The starting design is a nanobody, modelled against the USP8 dimerisation domain-containing protein of a weevil (Curculionidae), or possibly one domain of that protein. All structures and outcomes here are predicted by computation, and none has been measured.

Target: MALYVDRQLCPEERLKLLLSNCGKVVIDPKISAKLYFNSGLNMFQQFNLYYNDQAWENAFYLFLKYEILFFDKIKKHPEYSKIPVNIKSVIASNFRLIKPKGEHAKLELFKQFRMDYIVYVEELRIKKNLTSDSNEDSTTSEESKRDLSRRSTGSTVSAPTSQTNGMLKRRK

Starting nanobody: QVQLQESGGGLVQAGGSLRLSCAASGNITSNTIMGWYRQAPGKEREFVAGIIGSYSGPADSVKGRFTISRDNAKNTVYLQMNSLKPEDTAVYYCAAFDVLTGEKYWGQGTQVTVSS

A model of the two together, with the target as the first chain:
Amino acid sequence: MALYVDRQLCPEERLKLLLSNCGKVVIDPKISAKLYFNSGLNMFQQFNLYYNDQAWENAFYLFLKYEILFFDKIKKHPEYSKIPVNIKSVIASNFRLIKPKGEHAKLELFKQFRMDYIVYVEELRIKKNLTSDSNEDSTTSEESKRDLSRRSTGSTVSAPTSQTNGMLKRRK
Amino acid sequence: QVQLQESGGGLVQAGGSLRLSCAASGNITSNTIMGWYRQAPGKEREFVAGIIGSYSGPADSVKGRFTISRDNAKNTVYLQMNSLKPEDTAVYYCAAFDVLTGEKYWGQGTQVTVSS
Repeated sequence: MALYVDRQLCPEERLKLLLSNCGKVVIDPKISAKLYFNSGLNMFQQFNLYYNDQAWENAFYLFLKYEILFFDKIKKHPEYSKIPVNIKSVIASNFRLIKPKGEHAKLELFKQFRMDYIVYVEELRIKKNLTSDSNEDSTTSEESKRDLSRRSTGSTVSAPTSQTNGMLKRRK
Repeated sequence: QVQLQESGGGLVQAGGSLRLSCAASGNITSNTIMGWYRQAPGKEREFVAGIIGSYSGPADSVKGRFTISRDNAKNTVYLQMNSLKPEDTAVYYCAAFDVLTGEKYWGQGTQVTVSS
């Protein structure tokens, strides 16, 4: 159940949590470095599929993992020096192609987090009115357009979640 | 979530051959390395061979004797073991390793015993 309340986090905290989780790349030195480098070719193709489908969270997640794996962690692999320069160059060239797209996905993801939080806060407001209106109906606010524009008064609550595609809502 | 089930182990004479199979189910992605490890009694589990996409690679210790392959239609990975030696006696484990998360999934293992 996606009851876990990522969308209760403010957009900034939600992004911070995602960045923290992406830093957990681990290299197994007993797995061939060539297998890791070949995985990078798959990651490049998969990133472009996510990006073109506007799956912003998946795209940004994969972009960060690619960067961390190939420009930080893989250098510690015992076989790193055995990898041909042309293979390393392909990985670097592919990164230059996806870097502006990854940065764009980050901006779109932050917009998505902001919208999720707004929706979450509105759902809480509606729910609170339904429970507290077990009384007589002190209806009000028709003048205020019941749009209840965004006055955020809660604590550090933020909203997670994604929209259709790249979101994540499906927290299974 | 990935489930792996090995088969094909057994007793074989030195110089013989065996083919191990690993049926995989669950979310195997293009970022998953499939492979084989083995563990002899009293020793650490060691990498034998791996495959991702069209690239495959045996460990140096079994290069030339063992071959890993994949049947995508059956979602099955194979380890062809030729010219077997008593030193190859071990429990062989199928493994899946998610490059993005570092998560590893293991089968229950299948015993290979090579008699002289």

Residues are numbered sequentially along each chain, without an antibody numbering scheme. The nanobody sits across a target loop and the helices that follow it. In CDR1, the backbone of S30 hydrogen-bonds to target N42, and N31 to target Q46. Binder I33, F47, I52 and Y55 gather around target L35. In CDR3, F97 lies against target I31 and Y36, V99 against Y36 and S39, and L100 against M43, L62 and K65. Salt bridges join binder E44 to target K30 and binder K104 to target D28.

Each round swaps binder residues in the reference, the best design so far, and is judged against it.

Round 1 makes the swaps G50L and L100V, and predicted binding is greatly reduced. In the reference, binder G50 grazes target L35, while L100 lies among target M43, L62 and K65 and hydrogen-bonds to K65 through its backbone. The variant has no reliable pose. Leucine may crowd the space beside L35, or the shorter valine may fall short of its partners.

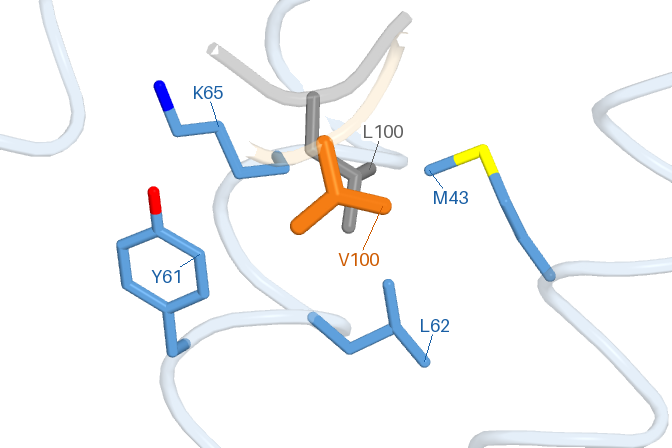
L100V laid onto the reference pose near target M43, L62 and K65, with the old side chain gray, the new one orange and target residues blue. Each close-up shows one of several predicted models, with close polar atoms joined by dashes; the text counts only contacts that most of the models share.

Round 2 combines N31H, I33V, G50K and F97D, which are predicted to be strongly deleterious. No dependable model of the complex emerges. Aspartate puts a charge where the binder's ring covered target I31 and Y36, and lysine puts another near target L35. Burying either would be costly, though neither is tested separately.

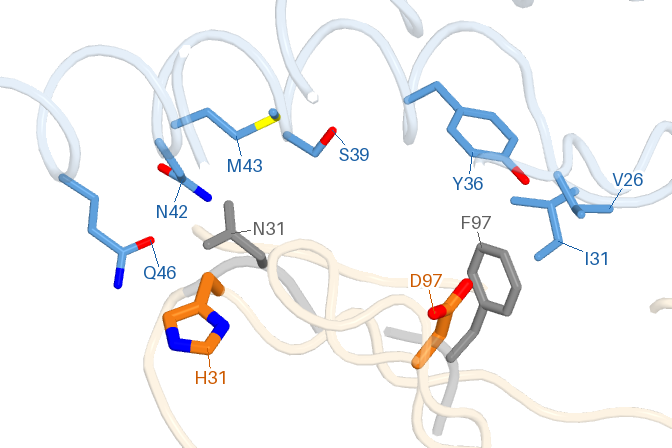
N31H and F97D laid onto the reference pose near target I31, Y36 and Q46.

In round 3, M34I, I52L, S56T and K104R are expected to hurt badly. Binder M34 and S56 had no steady contact with the target, but I52 touched target L35, N38 and S39, and K104 paired with target D28. The new pose is uncertain, and the old contacts do not explain why such conservative swaps cost so much.

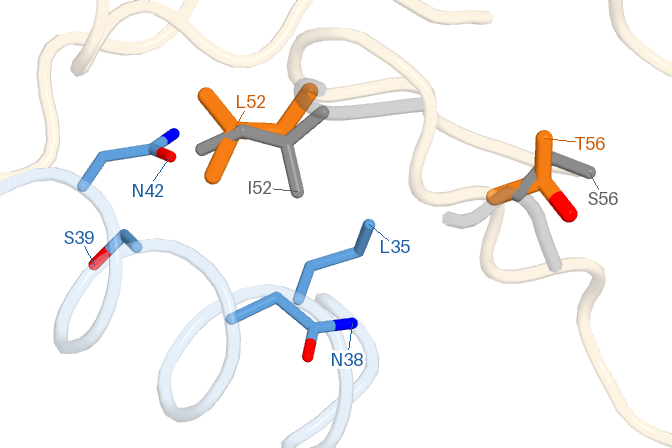
I52L and S56T with target L35, N38 and S39.

Round 4 tests N31F alone, and predicted binding is improved. The asparagine offered a hydrogen bond to target Q46, whereas the phenylalanine spreads across target N42, M43, Q46 and L62. Covering the nonpolar methionine and leucine probably repays the lost bond, especially as exposed polar groups can bond with water instead. Binder R45 also gains a backbone hydrogen bond to target K30. This design becomes the reference.

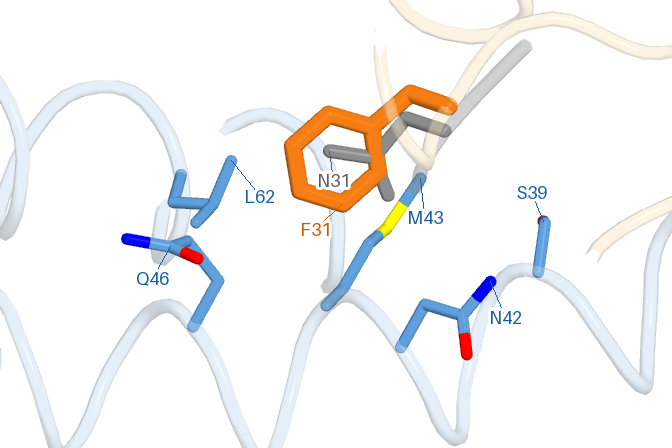
N31F with target N42, M43, Q46 and L62.

Round 5 pairs I33Y with F97L, a combination predicted to destabilize the complex severely. Binder I33 rested on target L35, and F97 on target D28, I31 and Y36. With no trustworthy pose, the reasons are conjecture: tyrosine may be too bulky at 33, and leucine lacks the flat face that F97 presents.

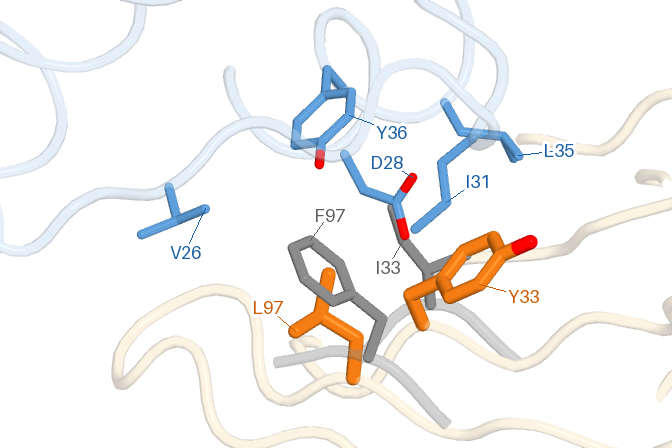
F97L and I33Y laid onto the reference pose near target I31, L35 and Y36.

Round 6 brings G50I, G53F, T101V and K104Y, and is predicted to be very damaging. The binder's glycines only brushed target L35 and N42, and T101 scarcely reached target K24 and Y61. Such light contact need not mean spare room, since glycine can permit close approach or an unusual backbone turn. Tyrosine also removes the charge that paired with target D28. The variant cannot be placed with confidence.

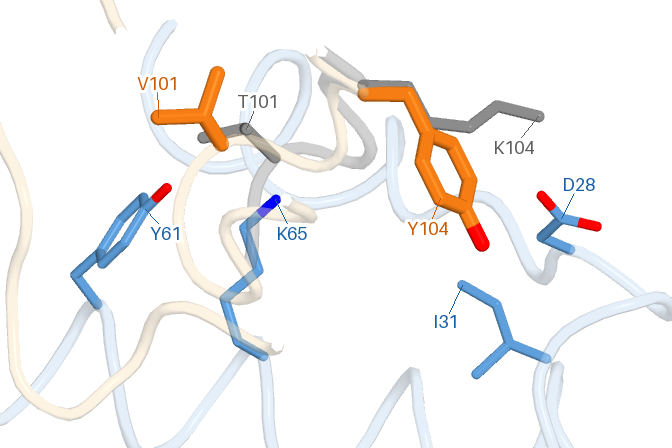
K104Y and T101V laid onto the reference pose near target D28, Y61 and K65.

With I52L and F97Y in round 7, predicted binding is sharply reduced. Binder Y97 keeps the ring's contacts and adds hydrogen bonds to target Y36 and the backbone of target V26. However, L52 retains target S39 but loses L35, and binder F47 shifts from L35 to target I31. Poorer cover of L35 may outweigh the new bonds.

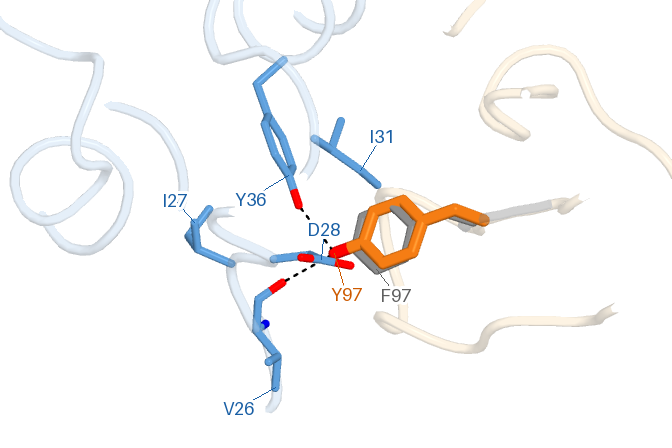
F97Y with target V26, D28, I31 and Y36.

Round 8 introduces F31N, I33V, F97R and G102P, which are predicted to be highly deleterious. The swaps withdraw the binder's ring from target M43 and L62, shorten a side chain touching target L35, put a charge against target I31 and stiffen CDR3 near target V26. Any of these could contribute, and no credible pose is available to distinguish them.

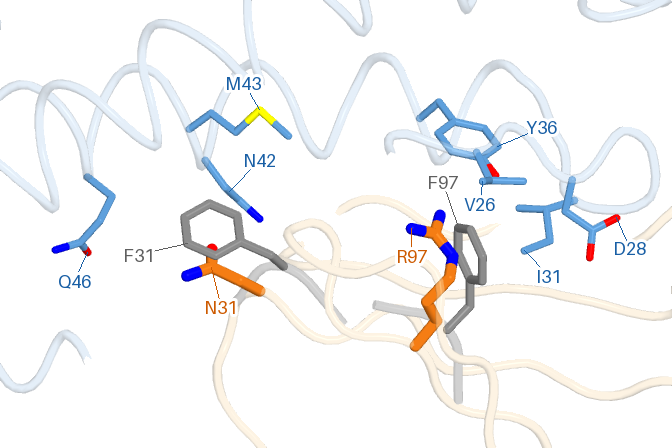
F97R and F31N laid onto the reference pose near target I31, Y36, M43 and Q46.

The swaps of round 9 are I33V, F97R, V99F and K104M, and they are expected to hurt substantially. Binder V99 nestled against target Y36, S39 and M43, where a ring may not fit. Arginine again displaces the aromatic at 97, and methionine gives up the salt bridge to target D28. The pose is unresolved, as is each swap's share of the loss.

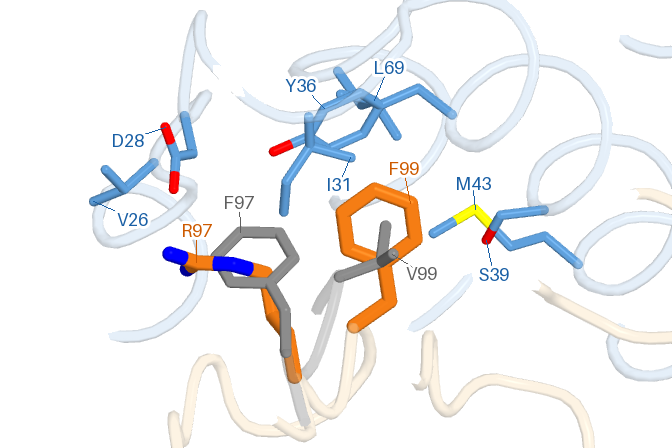
V99F and F97R with target I31, Y36, S39 and M43.

In round 10, G57S and G102S are predicted to stabilize the complex. Binder G57 had no lasting contact, but S57 hydrogen-bonds to target S32 and touches L35. Binder G102 merely skimmed target V26, while S102 lies against it and bonds to its backbone. Serine seems small enough to add a polar contact without crowding. Both swaps enter the reference, with their separate contributions unknown.

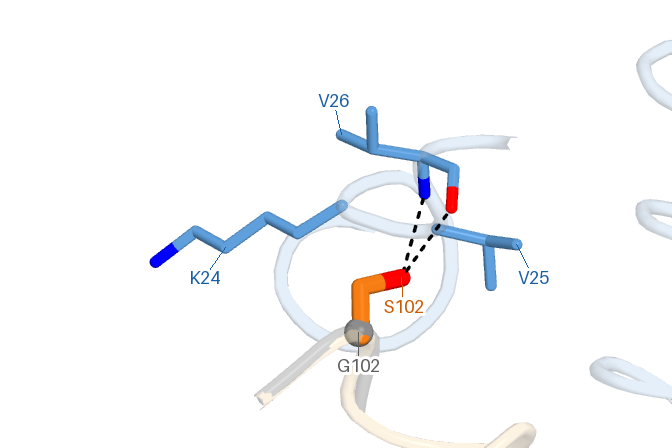
G102S with target K24, V25 and V26.

Round 11 tries F97Y by itself, and it is predicted to be neutral. The tyrosine again bonds to target Y36 and the V26 backbone, while binder I33 loses its contact with target I31. The new bonds may only just repay the cost of taking a hydroxyl out of water. This points to I52L as the likelier liability in round 7, although the reference then was different. The reference keeps F97.

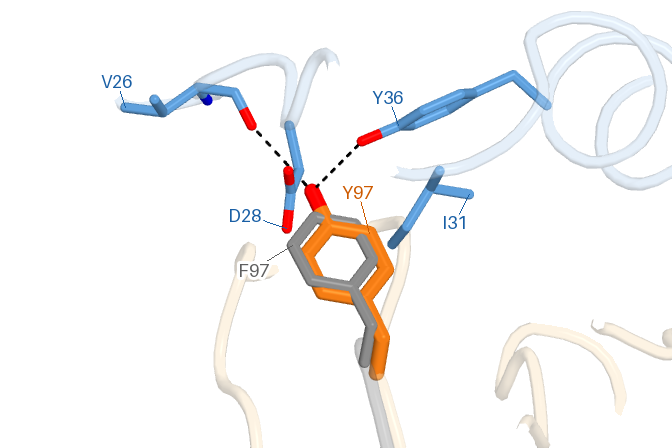
F97Y with target V26, D28, I31 and Y36.

Round 12 makes S30I, G50S, Y55W and T101K, and predicted binding is much reduced. Binder I30 keeps the backbone bond to target N42 and adds contact with Q46, while positions 50 and 101 still make only glancing contact. W55 stays on target N38 but trades K34 and L35 for L41. Binder F47 loses target S32 and L35, and R45 loses its bond to target K30. As in round 7, cover of L35 thins, which may account for the drop.

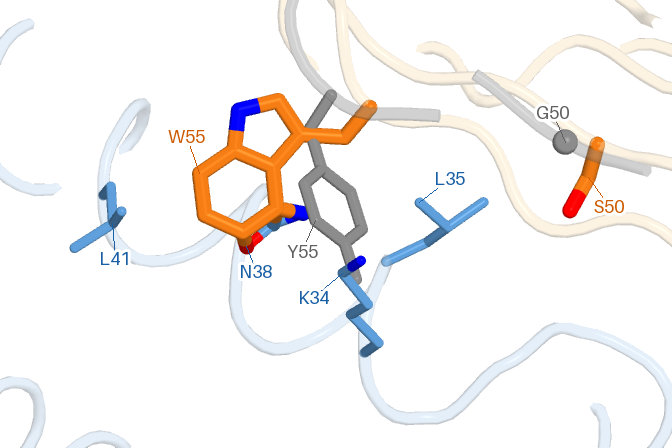
Y55W and G50S with target K34, L35, N38 and L41.

Round 13 applies F31N, F97R, V99I and S102G, a set predicted to be severely damaging. It removes the binder's rings at 31 and 97, along with the serine that bonded to target V26, and enlarges the residue facing target Y36, S39 and M43. Losing so much fitted surface plausibly explains the absence of a convincing pose.

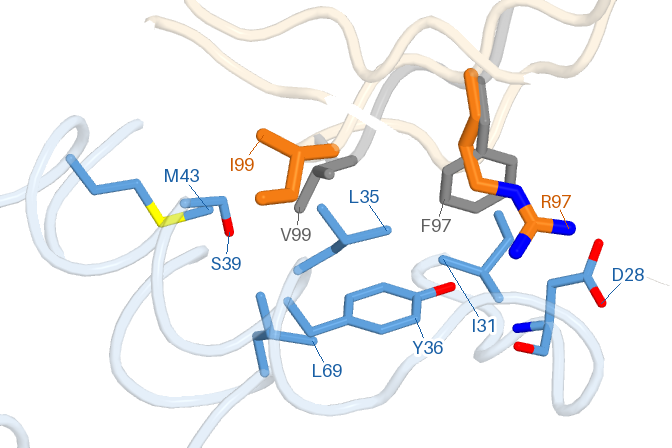
F97R and V99I laid onto the reference pose near target I31, Y36, S39 and M43.

In round 14, S30Y, F31L, I33F and V99F are predicted to destabilize the complex greatly. Leucine replaces the ring that spanned target N42, M43, Q46 and L62, while new rings replace the compact side chains beside target L35 and Y36. The pose is again unreliable, suggesting that added hydrophobic bulk is no substitute for a matching shape.

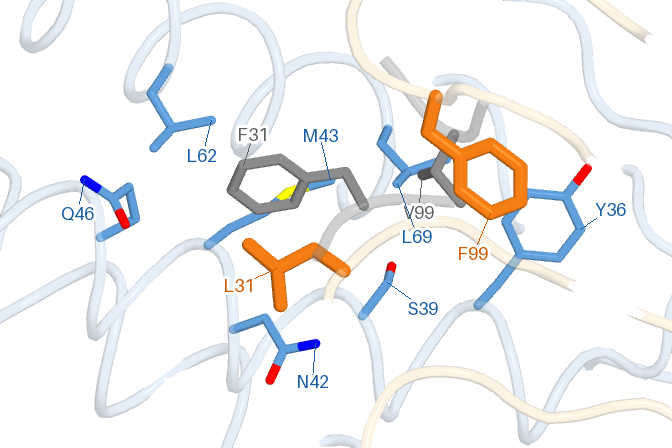
V99F and F31L laid onto the reference pose near target Y36, M43, Q46 and L62.

Round 15 couples I33M with Y55R and is expected to hurt considerably. Binder M33 keeps target I31 and L35 and extends to Y36, but binder V99 loses Y36. R55, like the tryptophan before it, leaves target K34 and L35 for L41 while keeping N38. Binder E44 regains its salt bridge to target K30, which apparently does not make up for the disturbed packing.

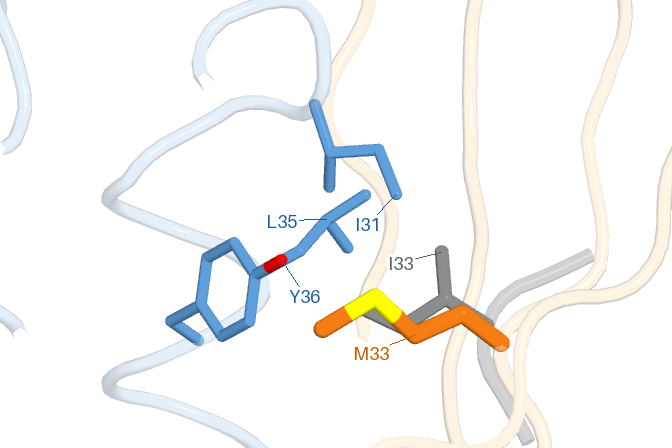
I33M with target I31, L35 and Y36.

Round 16 combines S30L, S56T, F97Y and K104M, and is predicted to be beneficial. Binder L30 preserves the backbone bond to target N42, T56 makes no steady contact, and Y97 forms its bonds to target V26 and Y36. M104 exchanges the salt bridge with target D28 for contact with target K30 and I31. Binder Y37 now lies along K30 and bonds to its backbone. Meanwhile, binder I33 loses target I31, and the bonds from binder R45 and S57 disappear. Since F97Y alone was neutral, closer packing around the target loop is a plausible source of the gain, but no swap can take sole credit. All four pass into the reference.

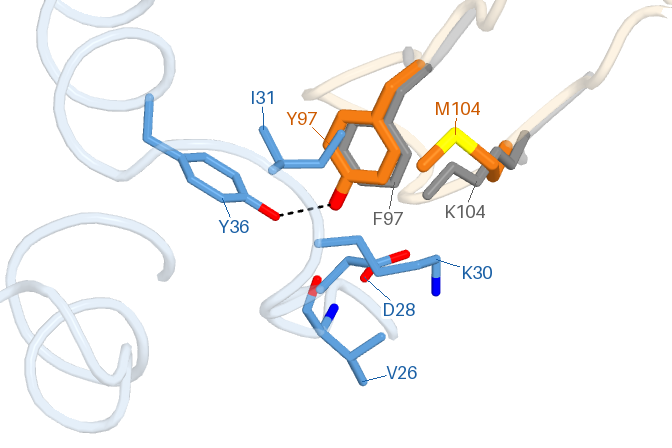
F97Y and K104M with target V26, D28, K30, I31 and Y36.

Round 17 makes L30A and I33L, and predicted binding is greatly reduced. Binder L30 bonded to target N42 through its backbone, which alanine could also do, while I33 lay against target L35. Moving the side chain's branch point at 33 may spoil that fit, but without a firm pose the cause stays open.

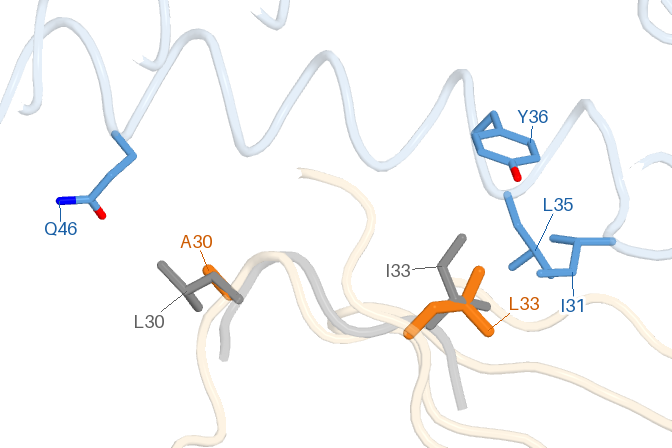
I33L and L30A laid onto the reference pose near target I31, L35 and Q46.

The best design overall is that of round 16, carrying S30L, N31F, S56T, G57S, F97Y, G102S and K104M. Its interface is modelled with confidence, and its predicted binding is greatly improved over the start.

Final nanobody: QVQLQESGGGLVQAGGSLRLSCAASGNITLFTIMGWYRQAPGKEREFVAGIIGSYTSPADSVKGRFTISRDNAKNTVYLQMNSLKPEDTAVYYCAAYDVLTSEMYWGQGTQVTVSS

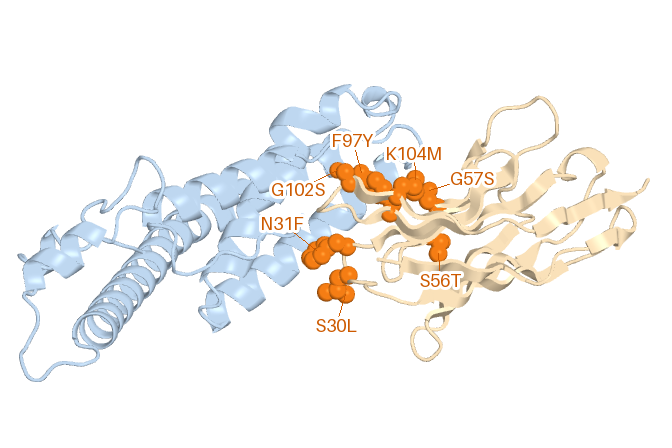
The whole final complex, with the target pale blue, the binder pale orange and the side chains that differ from the start as orange spheres.

The predictions favor a binder that closely covers the target's nonpolar side chains. The clearest evidence is for phenylalanine at binder position 31, over target M43 and L62. Position 97 suits phenylalanine or tyrosine against target I31 and Y36, with compact V99 and the longer L100 continuing the contact toward target M43, L62 and K65. Target L35 is best kept enclosed by binder I33, F47, Y55 and S57, with I52 nearby on target S39.

Along the target loop, the favored design uses binder Y97, S102 and Y37 to hydrogen-bond to the backbone at target V26 and K30. Binder M104 and W106 add packing against K30, and neither starting salt bridge is needed.

The predictions disfavor charged or nonaromatic residues at binder position 97, larger ones at 50 or 99, and replacements for I33, I52 or Y55, even by close relatives. These warnings come from combined swaps, so they mark likely risks without establishing the cost of any single change.